The target is a probable molybdenum cofactor guanylyltransferase from an unclassified member of Candidatus Bathyarchaeota.

Target sequence: MIGTLILAGGRGDRIGKKKPLLNLGNRSLISYVIEVALEFSDEIYVVINRGDDIEGFRDRLPSRVEVVRDITRGKGPLVGIYSGLRHLRSGYSAVLPCDSPFVKVDVMRLLMEKAEGFDAAIPLWPNGYIEPLHSVYRVEAALRAAEEAIGEGELRVQNMVERLGRVAYIPVEEFKRFDPGLLTFFNINTPADLRNAEKLLSTSSPSG

Starting minibinder, 68 residues: MAKFVVIRFKGKILAAPADQAFRLMAQLIAKHPEVRALEVGKSVDVEEGSEEYKKYMELYRKLLELIK

Predicted complex (target, then binder):
Amino acid sequence: MIGTLILAGGRGDRIGKKKPLLNLGNRSLISYVIEVALEFSDEIYVVINRGDDIEGFRDRLPSRVEVVRDITRGKGPLVGIYSGLRHLRSGYSAVLPCDSPFVKVDVMRLLMEKAEGFDAAIPLWPNGYIEPLHSVYRVEAALRAAEEAIGEGELRVQNMVERLGRVAYIPVEEFKRFDPGLLTFFNINTPADLRNAEKLLSTSSPSG
Amino acid sequence: MAKFVVIRFKGKILAAPADQAFRLMAQLIAKHPEVRALEVGKSVDVEEGSEEYKKYMELYRKLLELIK
């Protein structure tokens, strides 16, 4: 049994209000991530800002998807992860941002496979950066690590990661057989990003 | 106190200072592209000058040899 947390908190100042609900093509941005999560998840939680209109989110999302609030006022993604992890019944969970519309199911399946027996499986870039928000975590371990980090005033996601017991770091090259362009990790943060994403949609082969 | 992580690489046990671990892991993969995953354990605090510290420094030295 596997869960998925989709982080839909934060500001959208540079790209407009309610970034998760902005359209990419004819669908909301978050719906692309949800569709992928539905292919492998037994439970799905979308974590929104504490002050967001929760009913407005629920009305736009499939009934299988639960919507929950961040327990703090914009303290960043670690607190969002913690807020979501508390609801899960699953032993493992994917954690995804709402702004990665090209996330690939097979990339997430590989991360789930690599996470077995570990507290997490996390992508690692050649420059040493990691993708803690395109990762799979053991729920119990991540919950304890996040709680400890937050309790010590350490609010970056890496503060949770450093408290995990065993982590598998997966070079991003391992994903290229499923995702040659590594589009899984493409995030939409600006209007230029949105325009680039729309171009990528129009160049996809629709003949499927 | 010094903080280390243990890294498992190709059946070997290595170590790195925790604040340099991701950079060193990336360098290790760059030199050894056949590696499909690195396993990293929980960080540990170690008293400088202890026998444990000497052990972690030796494992760190082995890592540095692998990325030269």

Every structure and every change in binding described here is a computed prediction, not a measurement.

True or false: R36T, in a binder loop, weakens binding to the target.

Prediction: False, binding is expected to strengthen. The binder's R36 rests against target E174. Threonine keeps that contact and adds a hydrogen bond to target K114. A short, neutral side chain with a hydroxyl plausibly suits a neighboring lysine better than a positively charged arginine does. This mutant becomes the running best.

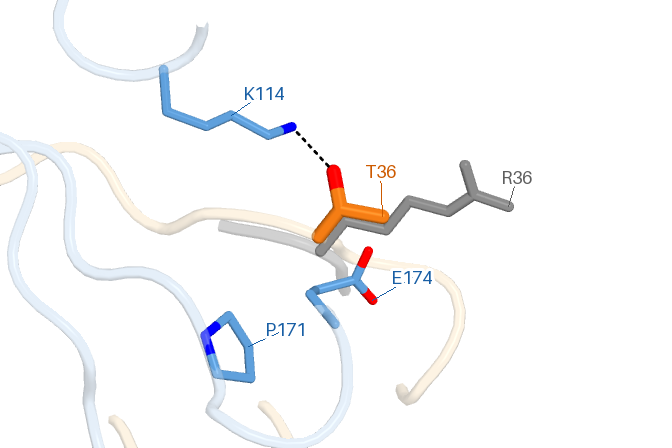
R36T with target K114, P171 and E174, showing the old side chain in gray, the new one in orange and target residues in blue. Throughout, dashed lines are the polar contacts of just the one model drawn; the text follows the consensus of the predictions, so the two can differ.

Does V35R, next door in the same loop, push affinity up or down?

Prediction: Down, sharply, in the model. The binder's V35 only grazes target P171, yet with arginine there the binder can no longer be placed reliably on the target. That faint contact doesn't explain so large a loss. Valine stays.

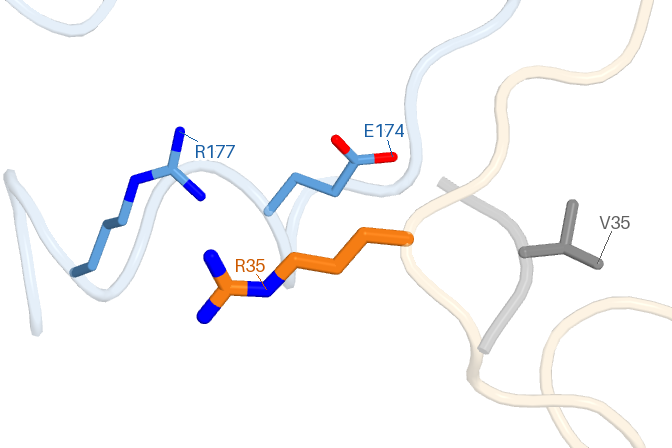
V35R, shown with target E174 and R177.

Would V40I, in the binder's third strand, help or hurt the interaction?

Prediction: Hurt, and badly. The binder's V40 makes a backbone hydrogen bond with target V167 and lies against target Y169. With isoleucine, no trustworthy bound arrangement emerges. Pairing between strands fixes where a side chain points, so there may be little room for even one extra carbon. The mutation is dropped.

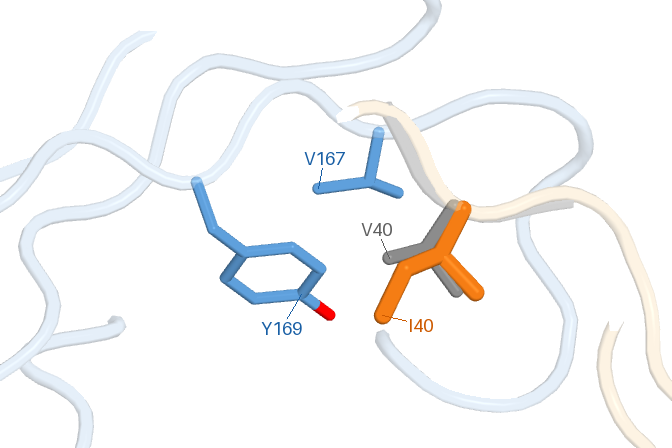
V40I beside target V167 and Y169.

True or false: A37G, in the loop before that strand, makes the design a weaker binder.

Prediction: True, modelled binding is much weaker, so alanine stays. Both residues merely skim target Y169, I170 and P171, and the contacts offer no explanation. One possibility is that glycine loosens the binder's backbone just before it pairs with the target.

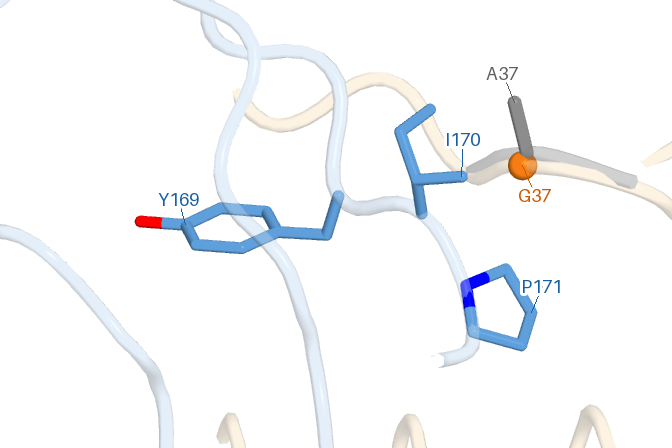
A37G with target Y169, I170 and P171.

Which way would you expect the loop mutation T36F to move affinity?

Prediction: Down, by a large computed margin. Phenylalanine still leans on target E174 but cannot make threonine's hydrogen bond to target K114. Arginine also lacks that bond in the model and also trails threonine, which suggests a preference for a small polar side chain here. The running best keeps T36.

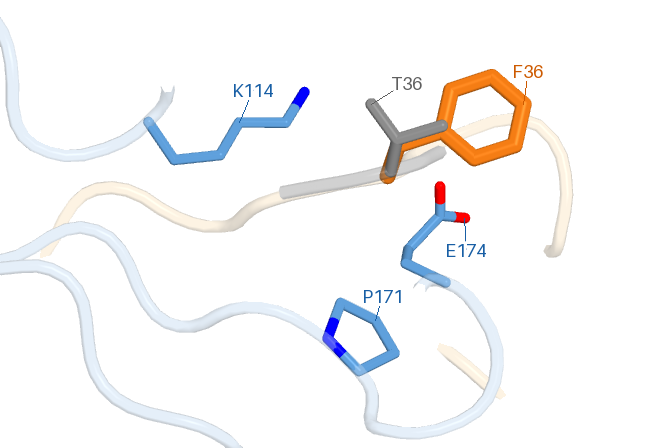
T36F alongside target K114, P171 and E174.

Would M25A, in the binder's first helix, help or hurt?

Prediction: Hurt, with a clear fall in modelled binding. Methionine reaches across to target Y169, whereas alanine manages only a light touch on target L124. The binder's E39 gains some contact with target R166, but that apparently cannot replace a long, nonpolar side chain covering the tyrosine ring. M25 is retained.

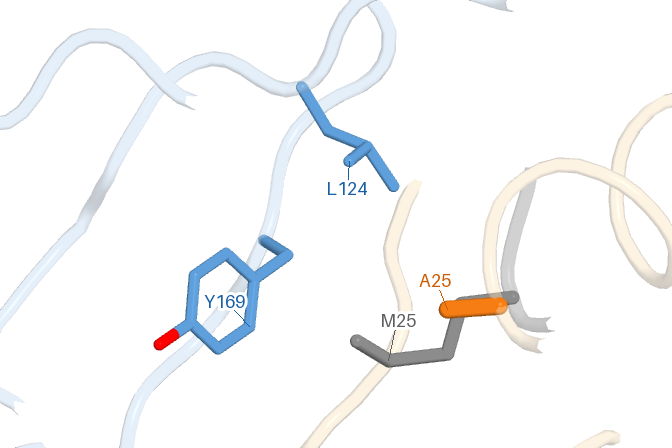
M25A with target L124 and Y169.

True or false: A26L, one step along the helix, weakens binding.

Prediction: True, the expected loss is large. The binder's A26 nestles against P126 in a target loop, and the leucine mutant has no dependable position on the target. The helix probably passes so close here that a methyl group fits and a bulky branch does not. Alanine is kept.

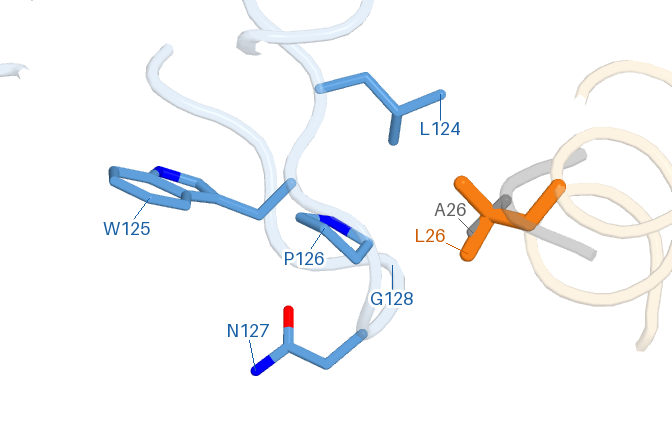
A26L beside target L124, W125, P126, N127 and G128.

What is your guess for F22P, also in the first helix: does affinity rise or fall?

Prediction: It rises in the model. The binder's F22 contacts target G128, I130 and Y169; proline keeps G128 and I130 and gives up Y169. Elsewhere, binder K42 shifts its backbone hydrogen bond from target G165 to L164. Proline often disrupts helices, but its compact ring may let the binder settle differently, though the contacts don't establish the cause. F22P joins R36T in the running best.

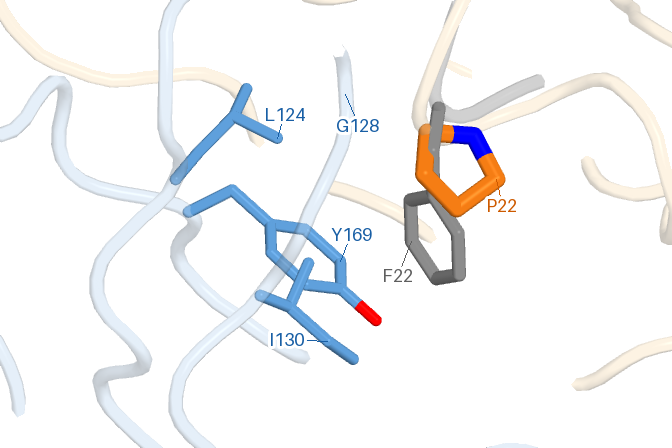
F22P with target L124, G128, I130 and Y169.

Would G41Y, in the loop after the binder's third strand, help or hurt the interaction?

Prediction: Hurt, so glycine stays. It brushes target L164 and G165, and tyrosine is similarly distant from G165 and R166. The losses appear next door: binder K42 loses its contact with target R163 and its backbone hydrogen bond with L164, while binder S43 loses its backbone pairing with target E162. Glycine may permit the loop shape that lines these up.

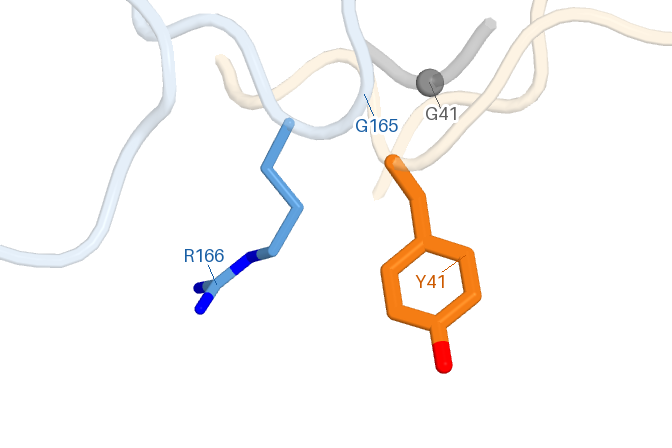
G41Y near target G165 and R166.

True or false: I29Y, in the first helix, makes this a weaker binder.

Prediction: True, computed binding is far weaker. The binder's I29 sits against target P171. Tyrosine keeps that contact, reaches target L124 and hydrogen bonds to the backbone of target Y169, so the contacts alone don't account for the result. Fitting the large ring may cost more than its new interactions repay. I29 remains.

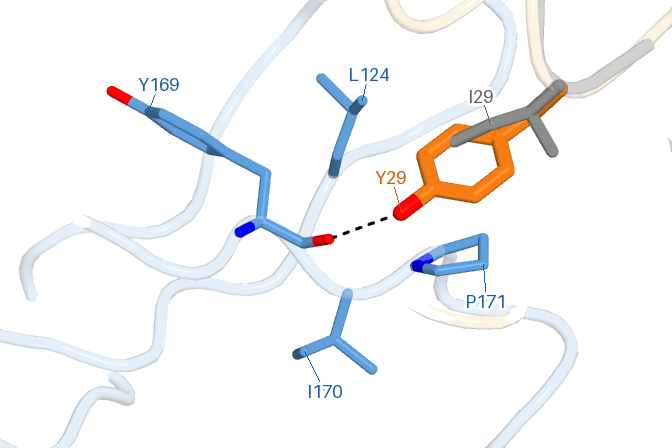
I29Y among target L124, Y169, I170 and P171.

Does R23Q, in the same helix, send affinity up or down?

Prediction: Neither, it seems. The binder's R23 has only glancing contact with target G128, and glutamine is just as loosely associated with target N127 and G128. This looks like an edge position where the positive charge matters little. The running best keeps arginine.

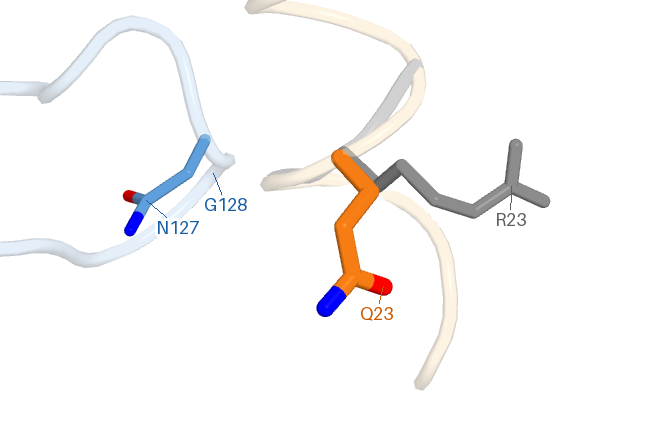
R23Q with target N127 and G128.

Would E39T, in the binder's third strand, help or hurt?

Prediction: Hurt, with a steep drop in expected affinity. The binder's E39 lies against target F118 and forms a salt bridge with target R166. Threonine preserves the F118 contact but has no charge to pair with the arginine. Binder K42 picks up a backbone hydrogen bond with target G165, yet losing the salt bridge seems to matter far more. Glutamate stays.

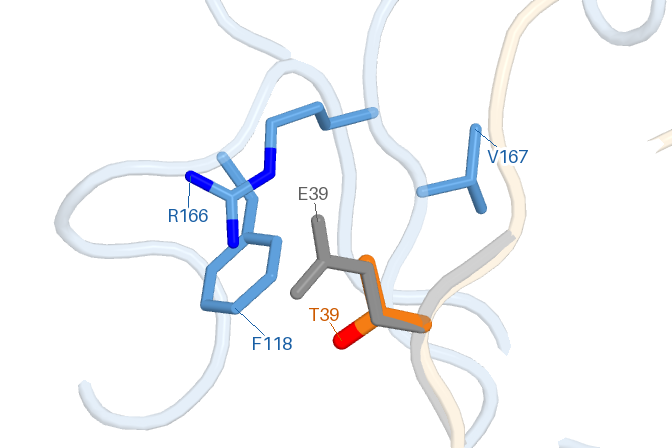
E39T beside target F118, R166 and V167.

True or false: the loop mutation A37Y weakens the binder's hold on the target.

Prediction: False, the modelled hold is stronger. Where alanine hardly reaches target Y169, I170 and P171, tyrosine settles against target F118. Glycine does worse than alanine here and tyrosine does better, consistent with spare surface that an aromatic ring can cover. A37Y is carried forward with F22P and R36T.

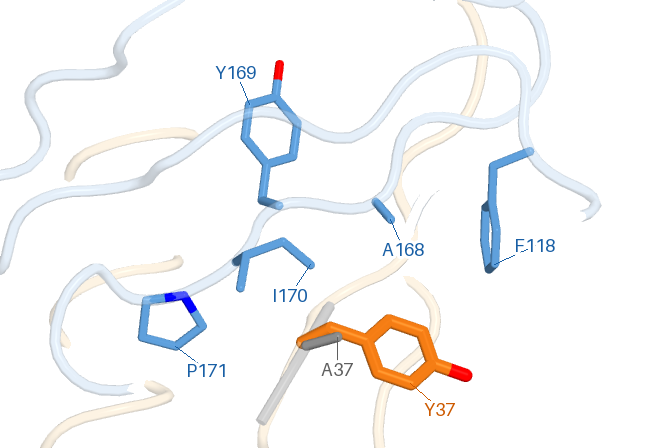
A37Y with target F118, A168, Y169, I170 and P171.

In your view, does V40L in the third strand push affinity up or down?

Prediction: Down, a long way in the model. Leucine retains valine's backbone hydrogen bond with target V167 and its contact with Y169. However, binder S43 loses a hydrogen bond to the backbone of target E162, and binder M25 gains contact with target L124. These shifts suggest that the larger side chain nudges the surrounding interface out of place. The mutant is set aside.

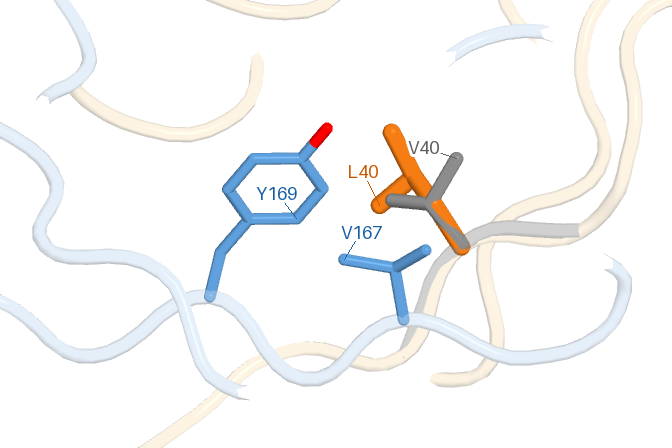
V40L with target V167 and Y169.

Would V40I help or hurt now that the binder also carries F22P and A37Y?

Prediction: Hurt, again severely. This time isoleucine is modelled in place, keeping the backbone bond to target V167 and the contact with Y169. Binder K42 gains a backbone hydrogen bond with target G165, while binder P22 loses contact with target G128. These modest changes don't fully explain the loss, but every mutant at position 40 points to a space sized for valine, which stays.

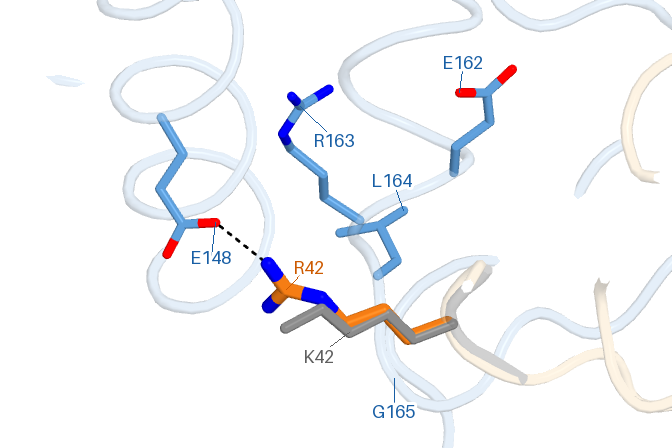
V40I, shown with target V167 and Y169.

True or false: K42R, in the loop after the third strand, weakens binding.

Prediction: False; computed binding hardly moves. Like lysine, arginine lies along target R163 and makes a backbone hydrogen bond with target L164. It adds a salt bridge to target E148, but also brings its positive charge close to that of R163, and binder P22 loses contact with target G128. The gains and costs may simply cancel. Lysine is kept.

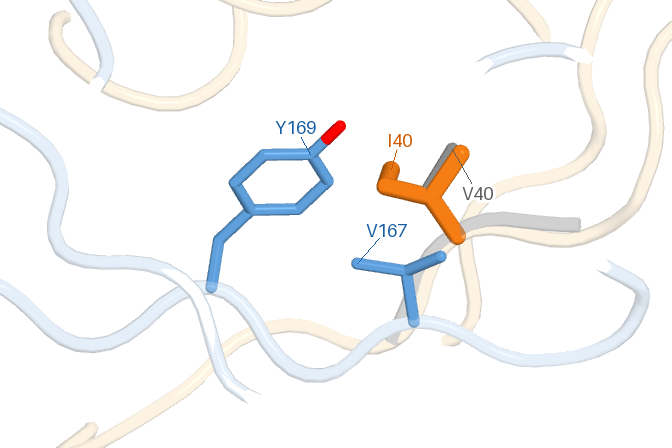
K42R with target E148, E162, R163, L164 and G165.

The best design overall carries F22P, R36T and A37Y. It is predicted to bind far better than the starting design, with a confidently modelled interface.

Final sequence: MAKFVVIRFKGKILAAPADQAPRLMAQLIAKHPEVTYLEVGKSVDVEEGSEEYKKYMELYRKLLELIK

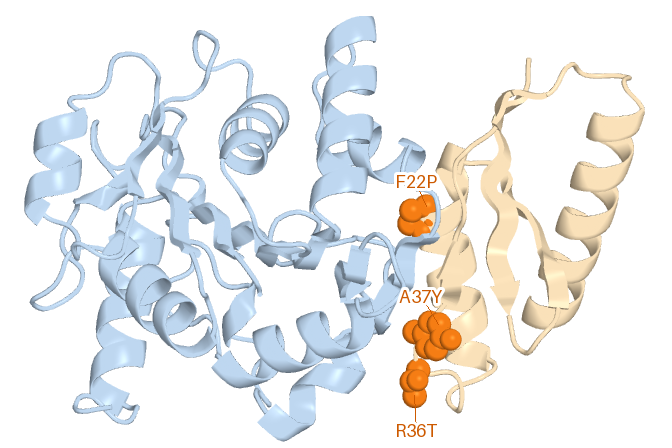
The final complex, with the target in pale blue, the binder in pale orange and the side chains that differ from the start as orange spheres.

For this target, the predictions favor a binder strand that pairs with the target's own, binder L38 with target Y169 and binder V40 with target V167. They favor valine at 40 over isoleucine or leucine, and a glutamate at 39 to meet target R166. In the following loop, glycine at 41 appears to help binder K42 and S43 bond to the backbone of target L164 and E162.

Before the strand, the preferred residues are an aromatic tyrosine at 37 against target F118 and a small, polar threonine at 36 against target E174, although its hydrogen bond to K114 is absent from the final model. On the helix, the predictions favor closely fitted nonpolar side chains: P22 on target G128 and I130, M25 on Y169, A26 on P126 and I29 on P171. They argue against extra bulk at binder positions 26, 29, 36, 40 and 41, arginine at 35, trimming 25 or 37, and removing the charge at 39.